How do you grip a protein surface made mostly of leucine, isoleucine and proline, with a glutamate and a histidine among them? Greasy side chains offer little to aim at except shape, while polar groups need partners to repay the water they lose. That is the problem posed by this site on toluene-4-monooxygenase system protein B, and our binder is a nanobody. All the structures and binding effects here are computed, and none has been measured.

The target: MALLPLTALFEGDVLELLIPVDDADSVETVTAAIAHHVVGHRVAHRDAPIRLRHNGNVLDPHATIGASGVGPLDHVEAFYD

The starting nanobody, which is our first lead: QVQLVETGGGLVQAGGSLRLSCAASGRSISDFFMAWFRQAPGTEREFVALITILGRTFYADSVKGRFVISRDNDKNMAYLQMNSLKSEDTAIYYCGAIEAVYLGGGVYALGERYWGQGTQVTVSS

Predicted complex (target, then binder):
Amino acid sequence: MALLPLTALFEGDVLELLIPVDDADSVETVTAAIAHHVVGHRVAHRDAPIRLRHNGNVLDPHATIGASGVGPLDHVEAFYD
Amino acid sequence: QVQLVETGGGLVQAGGSLRLSCAASGRSISDFFMAWFRQAPGTEREFVALITILGRTFYADSVKGRFVISRDNDKNMAYLQMNSLKSEDTAIYYCGAIEAVYLGGGVYALGERYWGQGTQVTVSS
Repeated sequence: MALLPLTALFEGDVLELLIPVDDADSVETVTAAIAHHVVGHRVAHRDAPIRLRHNGNVLDPHATIGASGVGPLDHVEAFYD
Repeated sequence: QVQLVETGGGLVQAGGSLRLSCAASGRSISDFFMAWFRQAPGTEREFVALITILGRTFYADSVKGRFVISRDNDKNMAYLQMNSLKSEDTAIYYCGAIEAVYLGGGVYALGERYWGQGTQVTVSS
């Protein structure tokens, strides 16, 4: 397992984050980690699933982040689906 | 405003070593991630290494085990030790400073980014 630094922006937030994740983490786990720092602070909670986008493509929440084509310091976007 | 000047580039034989230095002025680097990127002709700038404010390091897969990033906040310097150099490492190397605020749990909010003008590294076979 290897540490993967990502930059992330939650749709509607103004602060870009740097977040280190495990490359074996699921996309769902990474998405939740991003949301933890944003939802209820700068973006309102919504009763809807949150998804992750990389290079315009919505990632499979059950795949690992490392197998999803996401490399070090790549930019991902989190958003309510 | 932060100004960054890279030194230590040059011509080196494959298998050799170089140490790049990045001198910062204007502000202390204690509030900044320090990073190295590189760009070979006809390619986009690629990530090489990053060191956080707290000293955690990250490397591109292509340089892991060969390159070591470090910082000296007292001297306002960042460094890249490059060992076991390959022809594929030939590029202009850019130092970067990325303002960051720690949020907890290993996570930072990112701010302004500053770049140097670069230093050429050429690895001959």

Numbering runs sequentially along each chain, without an antibody scheme. At the start, the binder's CDR3 loop lies along target residues E16 to I19, while CDR2 meets target L3 and P5 and the framework meets target P72 and L73. Every mutation is made in the binder, on the current lead.

Q: Is V107Q+L110W predicted to be better, worse or a tie?

A: Far worse. In CDR3, V107 sits against target I19 and H37, while L110 covers target T7, E16, L17 and L18. The mutant has no reliable docked position, so we cannot tell whether the polar glutamine, the bulky tryptophan or both cause the trouble.

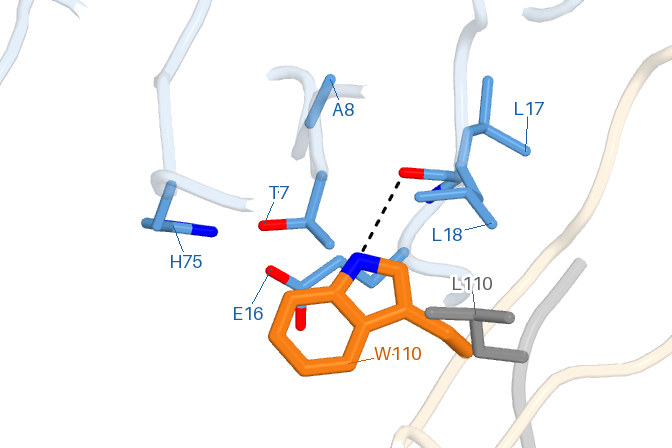
L110W near target E16, L17 and L18, with the old side chain gray, the new one orange and target residues blue. Here and below, any dashes link polar atoms that lie close in one sampled model; the text counts only contacts that most of the models share.

Q: In which direction does R56T+L103I+L110R push predicted binding?

A: Sharply downward. R56 in CDR2 normally rests on target L3, and L103 in CDR3 grazes target L17. Again the model cannot place the binder with confidence. Putting a charge where L110 meets target leucines is one plausible cost.

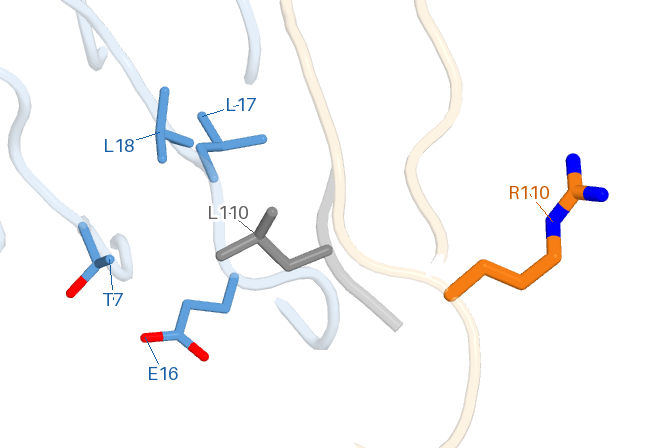
L110R laid onto the lead's pose, beside target T7, E16, L17 and L18.

Q: What is the call on R56M+V101R: keep, cut or indifferent?

A: Keep; predicted binding improves, and this becomes the current lead. Methionine preserves the contact with target L3 and, being uncharged, may suit a leucine better. In CDR3, R101 brushes target L15 where valine had no steady contact, and binder A109 now leans on L15 too. Neither mutation can claim the gain alone.

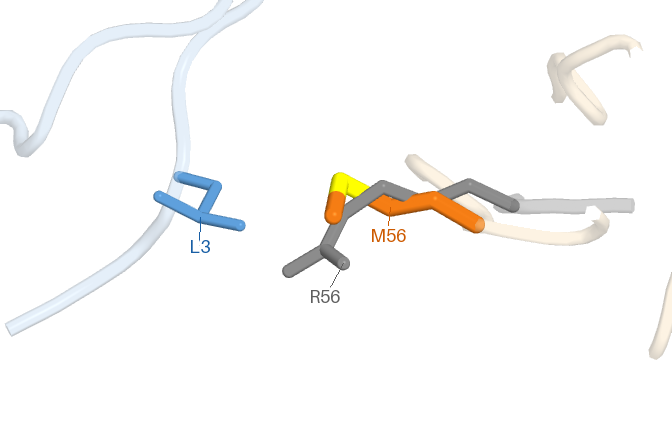
R56M beside target L3.

Q: Can Y59G+L103G be expected to benefit binding?

A: No, it is highly detrimental. Y59 in CDR2 loses a faint contact with target P72, and position 103 loses one with target L17 while still grazing target H37. Such small losses hardly explain the drop; the glycines may loosen the loops.

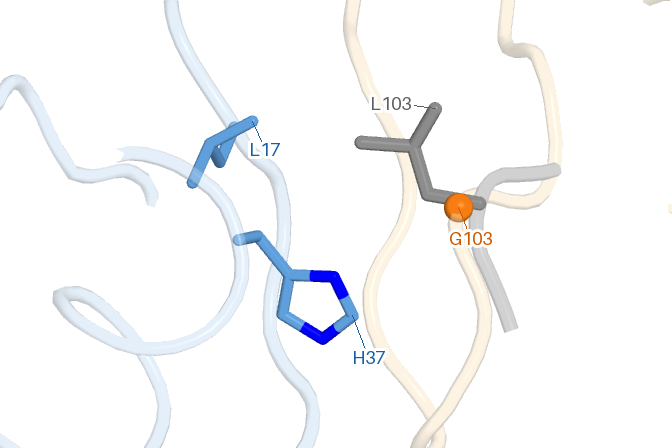
L103G with target L17 and H37.

Q: Better, worse or a tie for F33I+I53L+E112D in the prediction?

A: Far better, and it takes over as the current lead. In CDR1, F33 presses on target L18, whereas I33 only skims it, and binder Y108 now packs there. Perhaps the smaller residue makes room for the tyrosine. Positions 53 and 112 have no steady target contact before or after, though they could contribute indirectly.

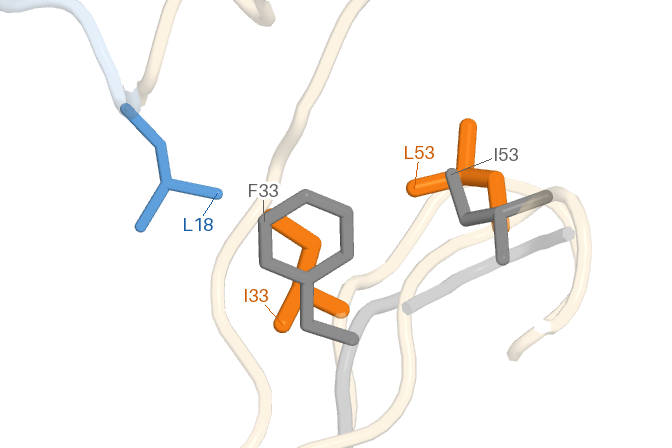
F33I and I53L, shown with target L18.

Q: Which way does L50Y+G106A+Y108A move computed binding?

A: Steeply downward. In CDR2, Y50 adds target P5 and L18 to leucine's contact with target L73, and A106 settles on target P20. But A108 keeps only its backbone hydrogen bond to target L18, losing the ring's packing. Binder F37 also leaves target L73, and binder F58 leaves target P20. The new contacts apparently cannot compensate.

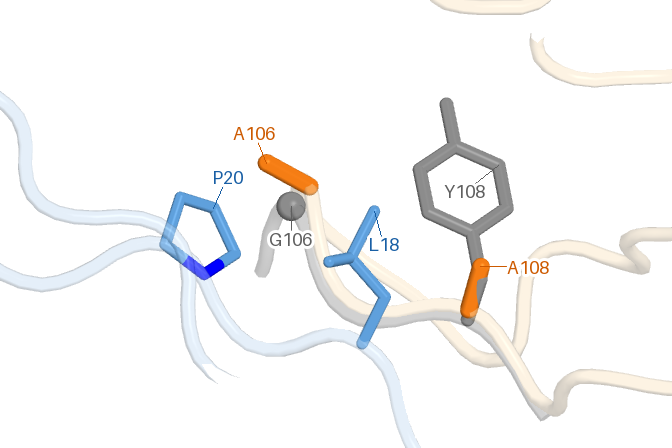
Y108A and G106A near target L18 and P20.

Q: Keep, cut or indifferent on I33F+M56R?

A: Cut; predicted binding worsens greatly. These reversions restore F33 against target L18 and R56 against target L3, which M56 no longer steadily touches in the current lead. Binder Y108 loses its packing with L18. That fits the idea of competing rings, although the arginine may share the blame.

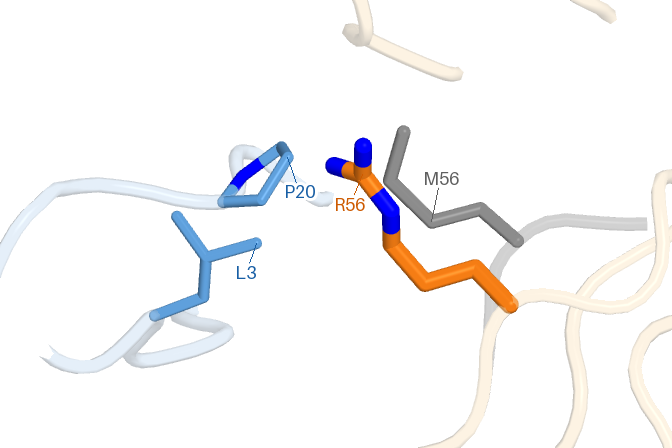
M56R with target L3 and P20.

Q: Does the model regard G104E+V107T+L110Y as beneficial?

A: No, it is strongly detrimental. E104 hydrogen-bonds to target H36 and presses on target H37. T107 keeps valine's contacts and adds a hydrogen bond to H37, while Y110 adds one to target E16 and reaches target T7. The contacts alone do not explain the loss, but burying polar groups can cost more than their bonds repay.

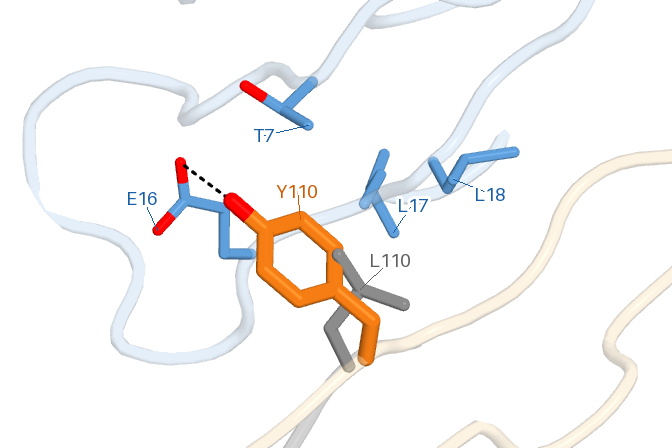
L110Y among target T7, E16, L17 and L18.

Q: How should we tag the prediction for L103H+G106Y+Y108L: better, worse or tie?

A: Far worse. H103 adds target L17 to leucine's contact with target H37, Y106 rests on target P20, and binder L110 reaches target T7. L108 retains the backbone bond to target L18 but loses the packing, as alanine did. Being hydrophobic may not be enough at 108.

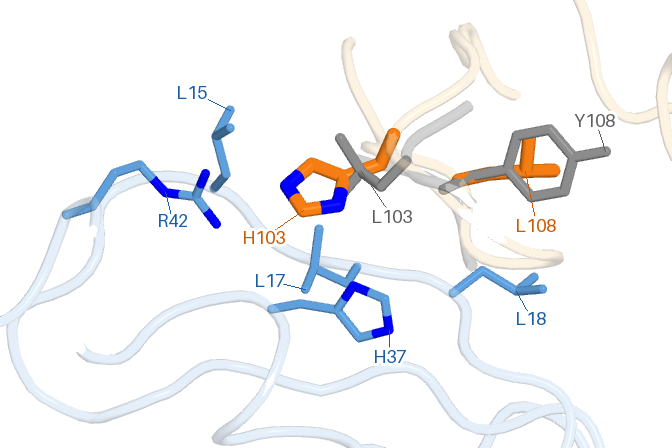
L103H and Y108L near target L17, L18 and H37.

Q: Where does F58Q+G104D+G106P send predicted binding?

A: A long way down. F58 in CDR2 spans target L3, P5 and P20. Glutamine gains a hydrogen bond to the L3 backbone but gives up P20, which binder P106 now touches, while D104 meets target H37. Losing a ring suited to prolines may hurt, as may replacing the loop glycines.

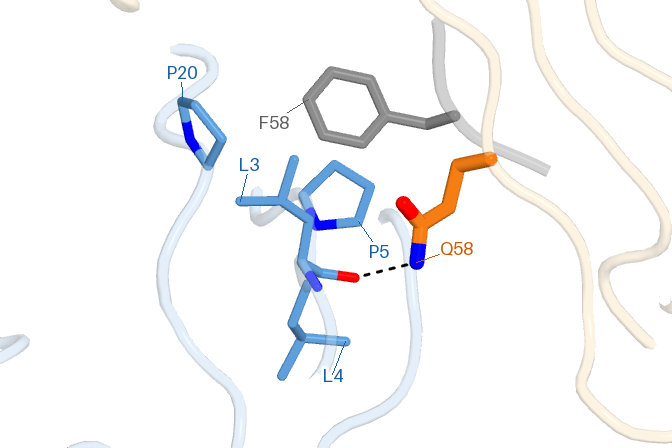
F58Q with target L3, P5 and P20.

Q: Is G104T+A109Q+L110D a keep, a cut or a matter of indifference?

A: Cut; computed binding falls heavily. T104 only grazes target H37, as glycine did, and Q109 leans on target L15. D110 keeps the backbone bond to target E16 but loses target L18 and brings a negative charge close to E16. Binder R113's salt bridge to that glutamate disappears too, making electrostatics a likely contributor.

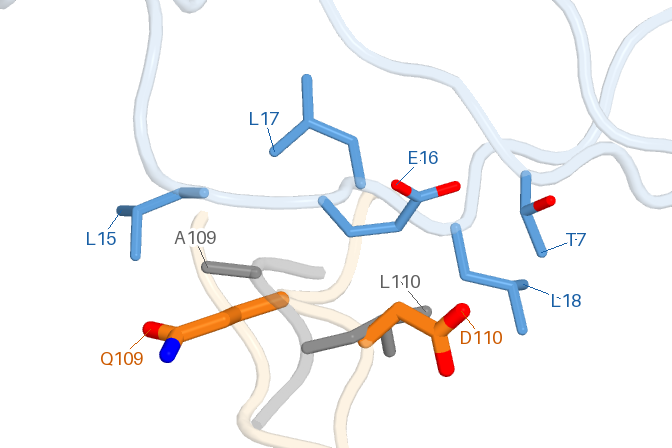
L110D and A109Q near target L15, E16, L17 and L18.

Q: Should we expect V107I+L110W to help engage the target?

A: No, it is very detrimental. I107 keeps target L17, I19 and H37, and W110 keeps leucine's contacts while adding target T7. Nothing in the contacts accounts for the drop. Both side chains grow, so crowding is a possibility.

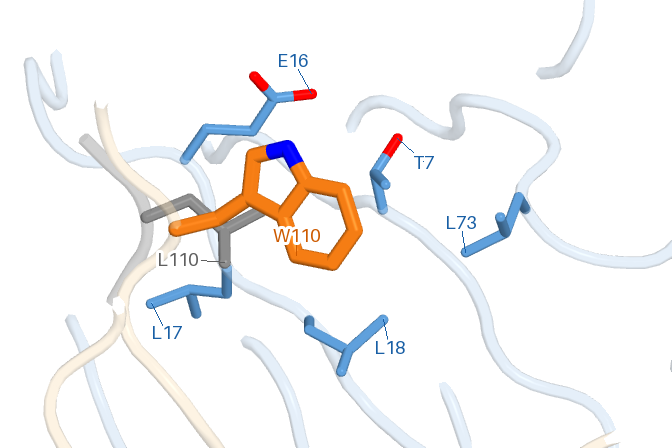
L110W beside target T7, E16, L17 and L18.

Q: Does L50F+Y108M+L110R come out better, worse or tied in the model?

A: Far worse. It replaces the residue at 50 that rests on target L73, along with both CDR3 side chains covering target L18. No dependable complex emerges, so there are no new contacts to interpret.

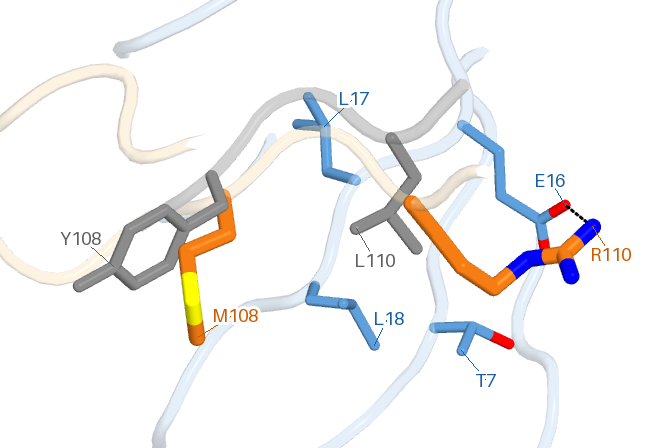
L110R and Y108M with target T7, E16, L17 and L18.

Q: In which direction is T52I+F58V+V107F expected to shift binding?

A: Sharply downward. In CDR2, I52 loses threonine's light touch on target L18, and V58 no longer reaches target P20. F107 keeps target I19 and H37 but swaps target L17 for A33. The ring may be too large to sit where valine does.

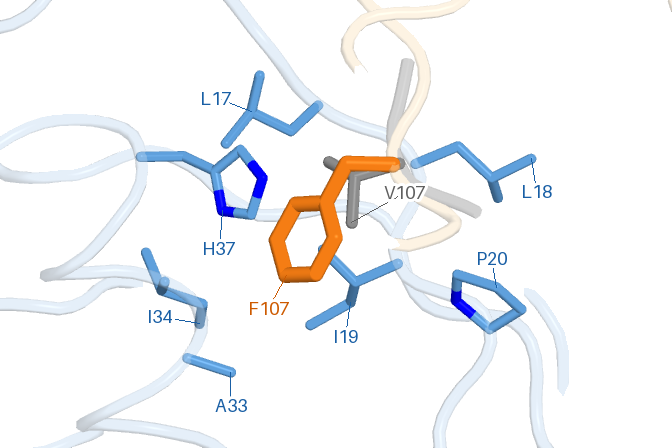
V107F among target L17, I19, A33 and H37.

Q: What about G106W+L110R: keep, cut or indifferent?

A: Cut; predicted binding is much poorer. G106 lies close to target L18 and P20, where tryptophan would demand far more space. As with the earlier L110R mutants, the docking is uncertain, suggesting that nearby target E16 does not make arginine welcome at 110.

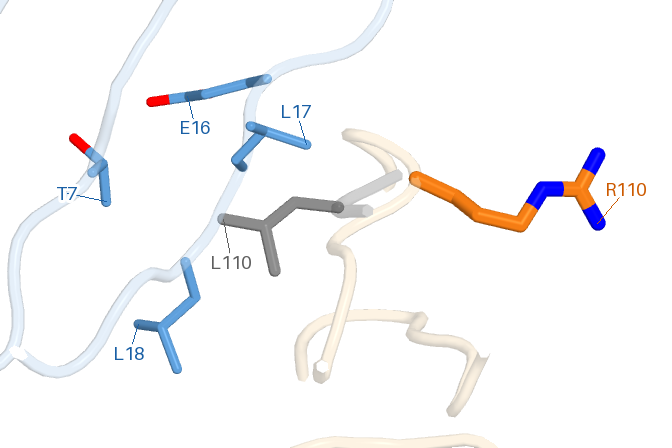
L110R overlaid on the lead's pose, near target E16, L17 and L18.

Q: Is T52W+V107S beneficial for predicted binding?

A: No, it does substantial harm. W52 spreads over target L3, P5, L18 and P20 and hydrogen-bonds to the L3 backbone. S107 trades valine's packing for a hydrogen bond to target H37. Binder F47 and L50 lose target L73, and binder F58 loses target P5, suggesting that the whole interface shifts.

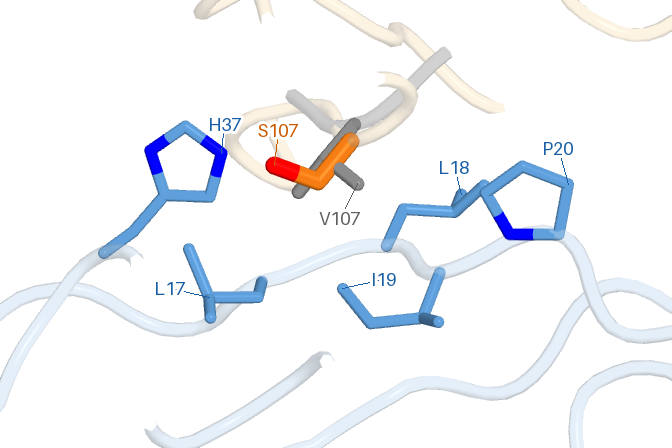
V107S with target L17, I19 and H37.

Q: Which tag does the model give Y108F+R113F: better, worse or tie?

A: Worse. F108 preserves both the backbone bond and the packing with target L18. F113 gives up the salt bridge to target E16 and finds no steady partner, and binder F37 loses target L73. The missing charge pair is a natural suspect, though the tyrosine hydroxyl goes too.

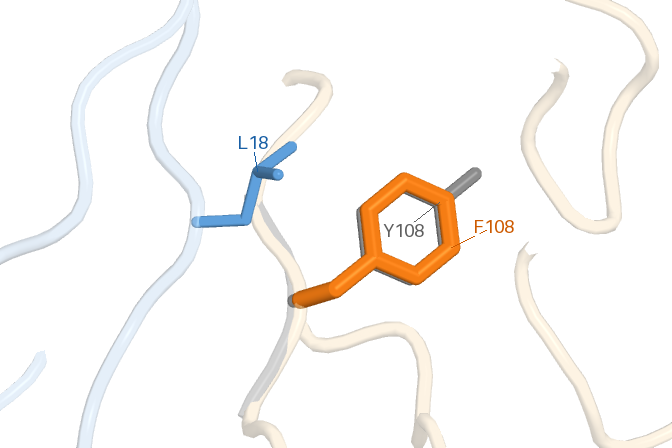
Y108F beside target L18.

Q: Does G104L+G106P+Y108F push computed binding up, down or nowhere?

A: Downward. L104 packs against target H37, P106 meets target P20, and F108 again holds target L18. Binder I33 and L110 also gain contacts, so the loss has no obvious source at the interface. The loop may need its glycines, or position 108 its hydroxyl.

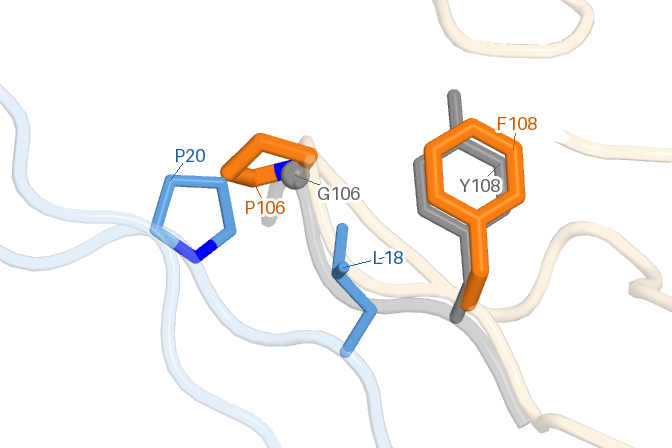
Y108F and G106P near target L18 and P20.

Q: Keep, cut or indifferent for V107L+Y108M+R113D?

A: Cut; predicted binding worsens markedly. The mutations reshape the side chain facing target I19, remove the ring on target L18 and reverse the charge paired with target E16. The model finds no trustworthy arrangement, leaving their separate effects unknown.

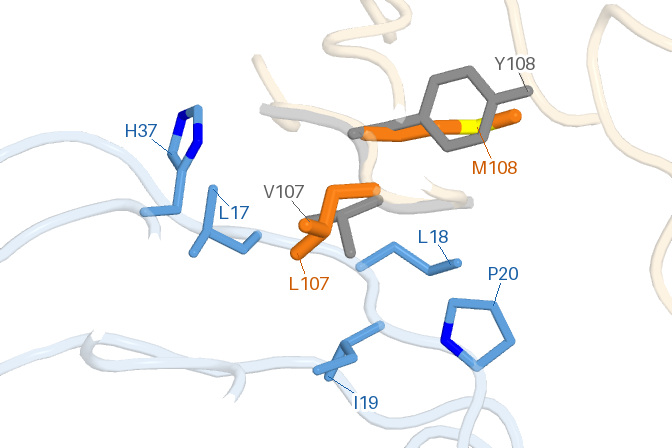
V107L and Y108M with target L17, L18, I19 and H37.

The best design overall carries F33I+I53L+R56M+V101R+E112D. It has a confidently modelled interface and is predicted to bind far better than the start.

Its sequence: QVQLVETGGGLVQAGGSLRLSCAASGRSISDFIMAWFRQAPGTEREFVALITLLGMTFYADSVKGRFVISRDNDKNMAYLQMNSLKSEDTAIYYCGAIEARYLGGGVYALGDRYWGQGTQVTVSS

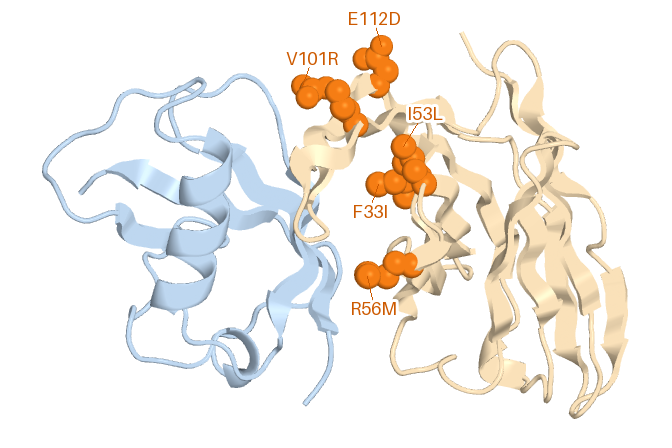
The final complex, with the target pale blue, the binder pale orange and side chains that differ from the start as orange spheres.

So what does this target want? The predictions favor a CDR3 whose backbone hydrogen-bonds to target L18 and E16 through binder positions 108 and 110. They favor a compact valine at 107 against target L17, I19 and H37, an aromatic ring at 108 on target L18, leucine at 110, and a positive R113 paired with target E16. Around this core, binder L103 meets target H37, binder F58 covers target L3, P5 and P20, and binder F37, F47 and L50 gather on target L73.

Both predicted gains leave that core's residues unchanged, and they include a smaller side chain at 33 and an uncharged one at 56. The predictions disfavor bulk or charge at 110, polar or larger residues at 107, losing the rings at 58 and 108, and replacing the glycines at 104 and 106. Since every mutant combines mutations, these preferences are inferences. Extra contacts and hydrogen bonds often accompany poorer predicted binding here, so the model appears to favor a close hydrophobic fit over simply touching more of the target.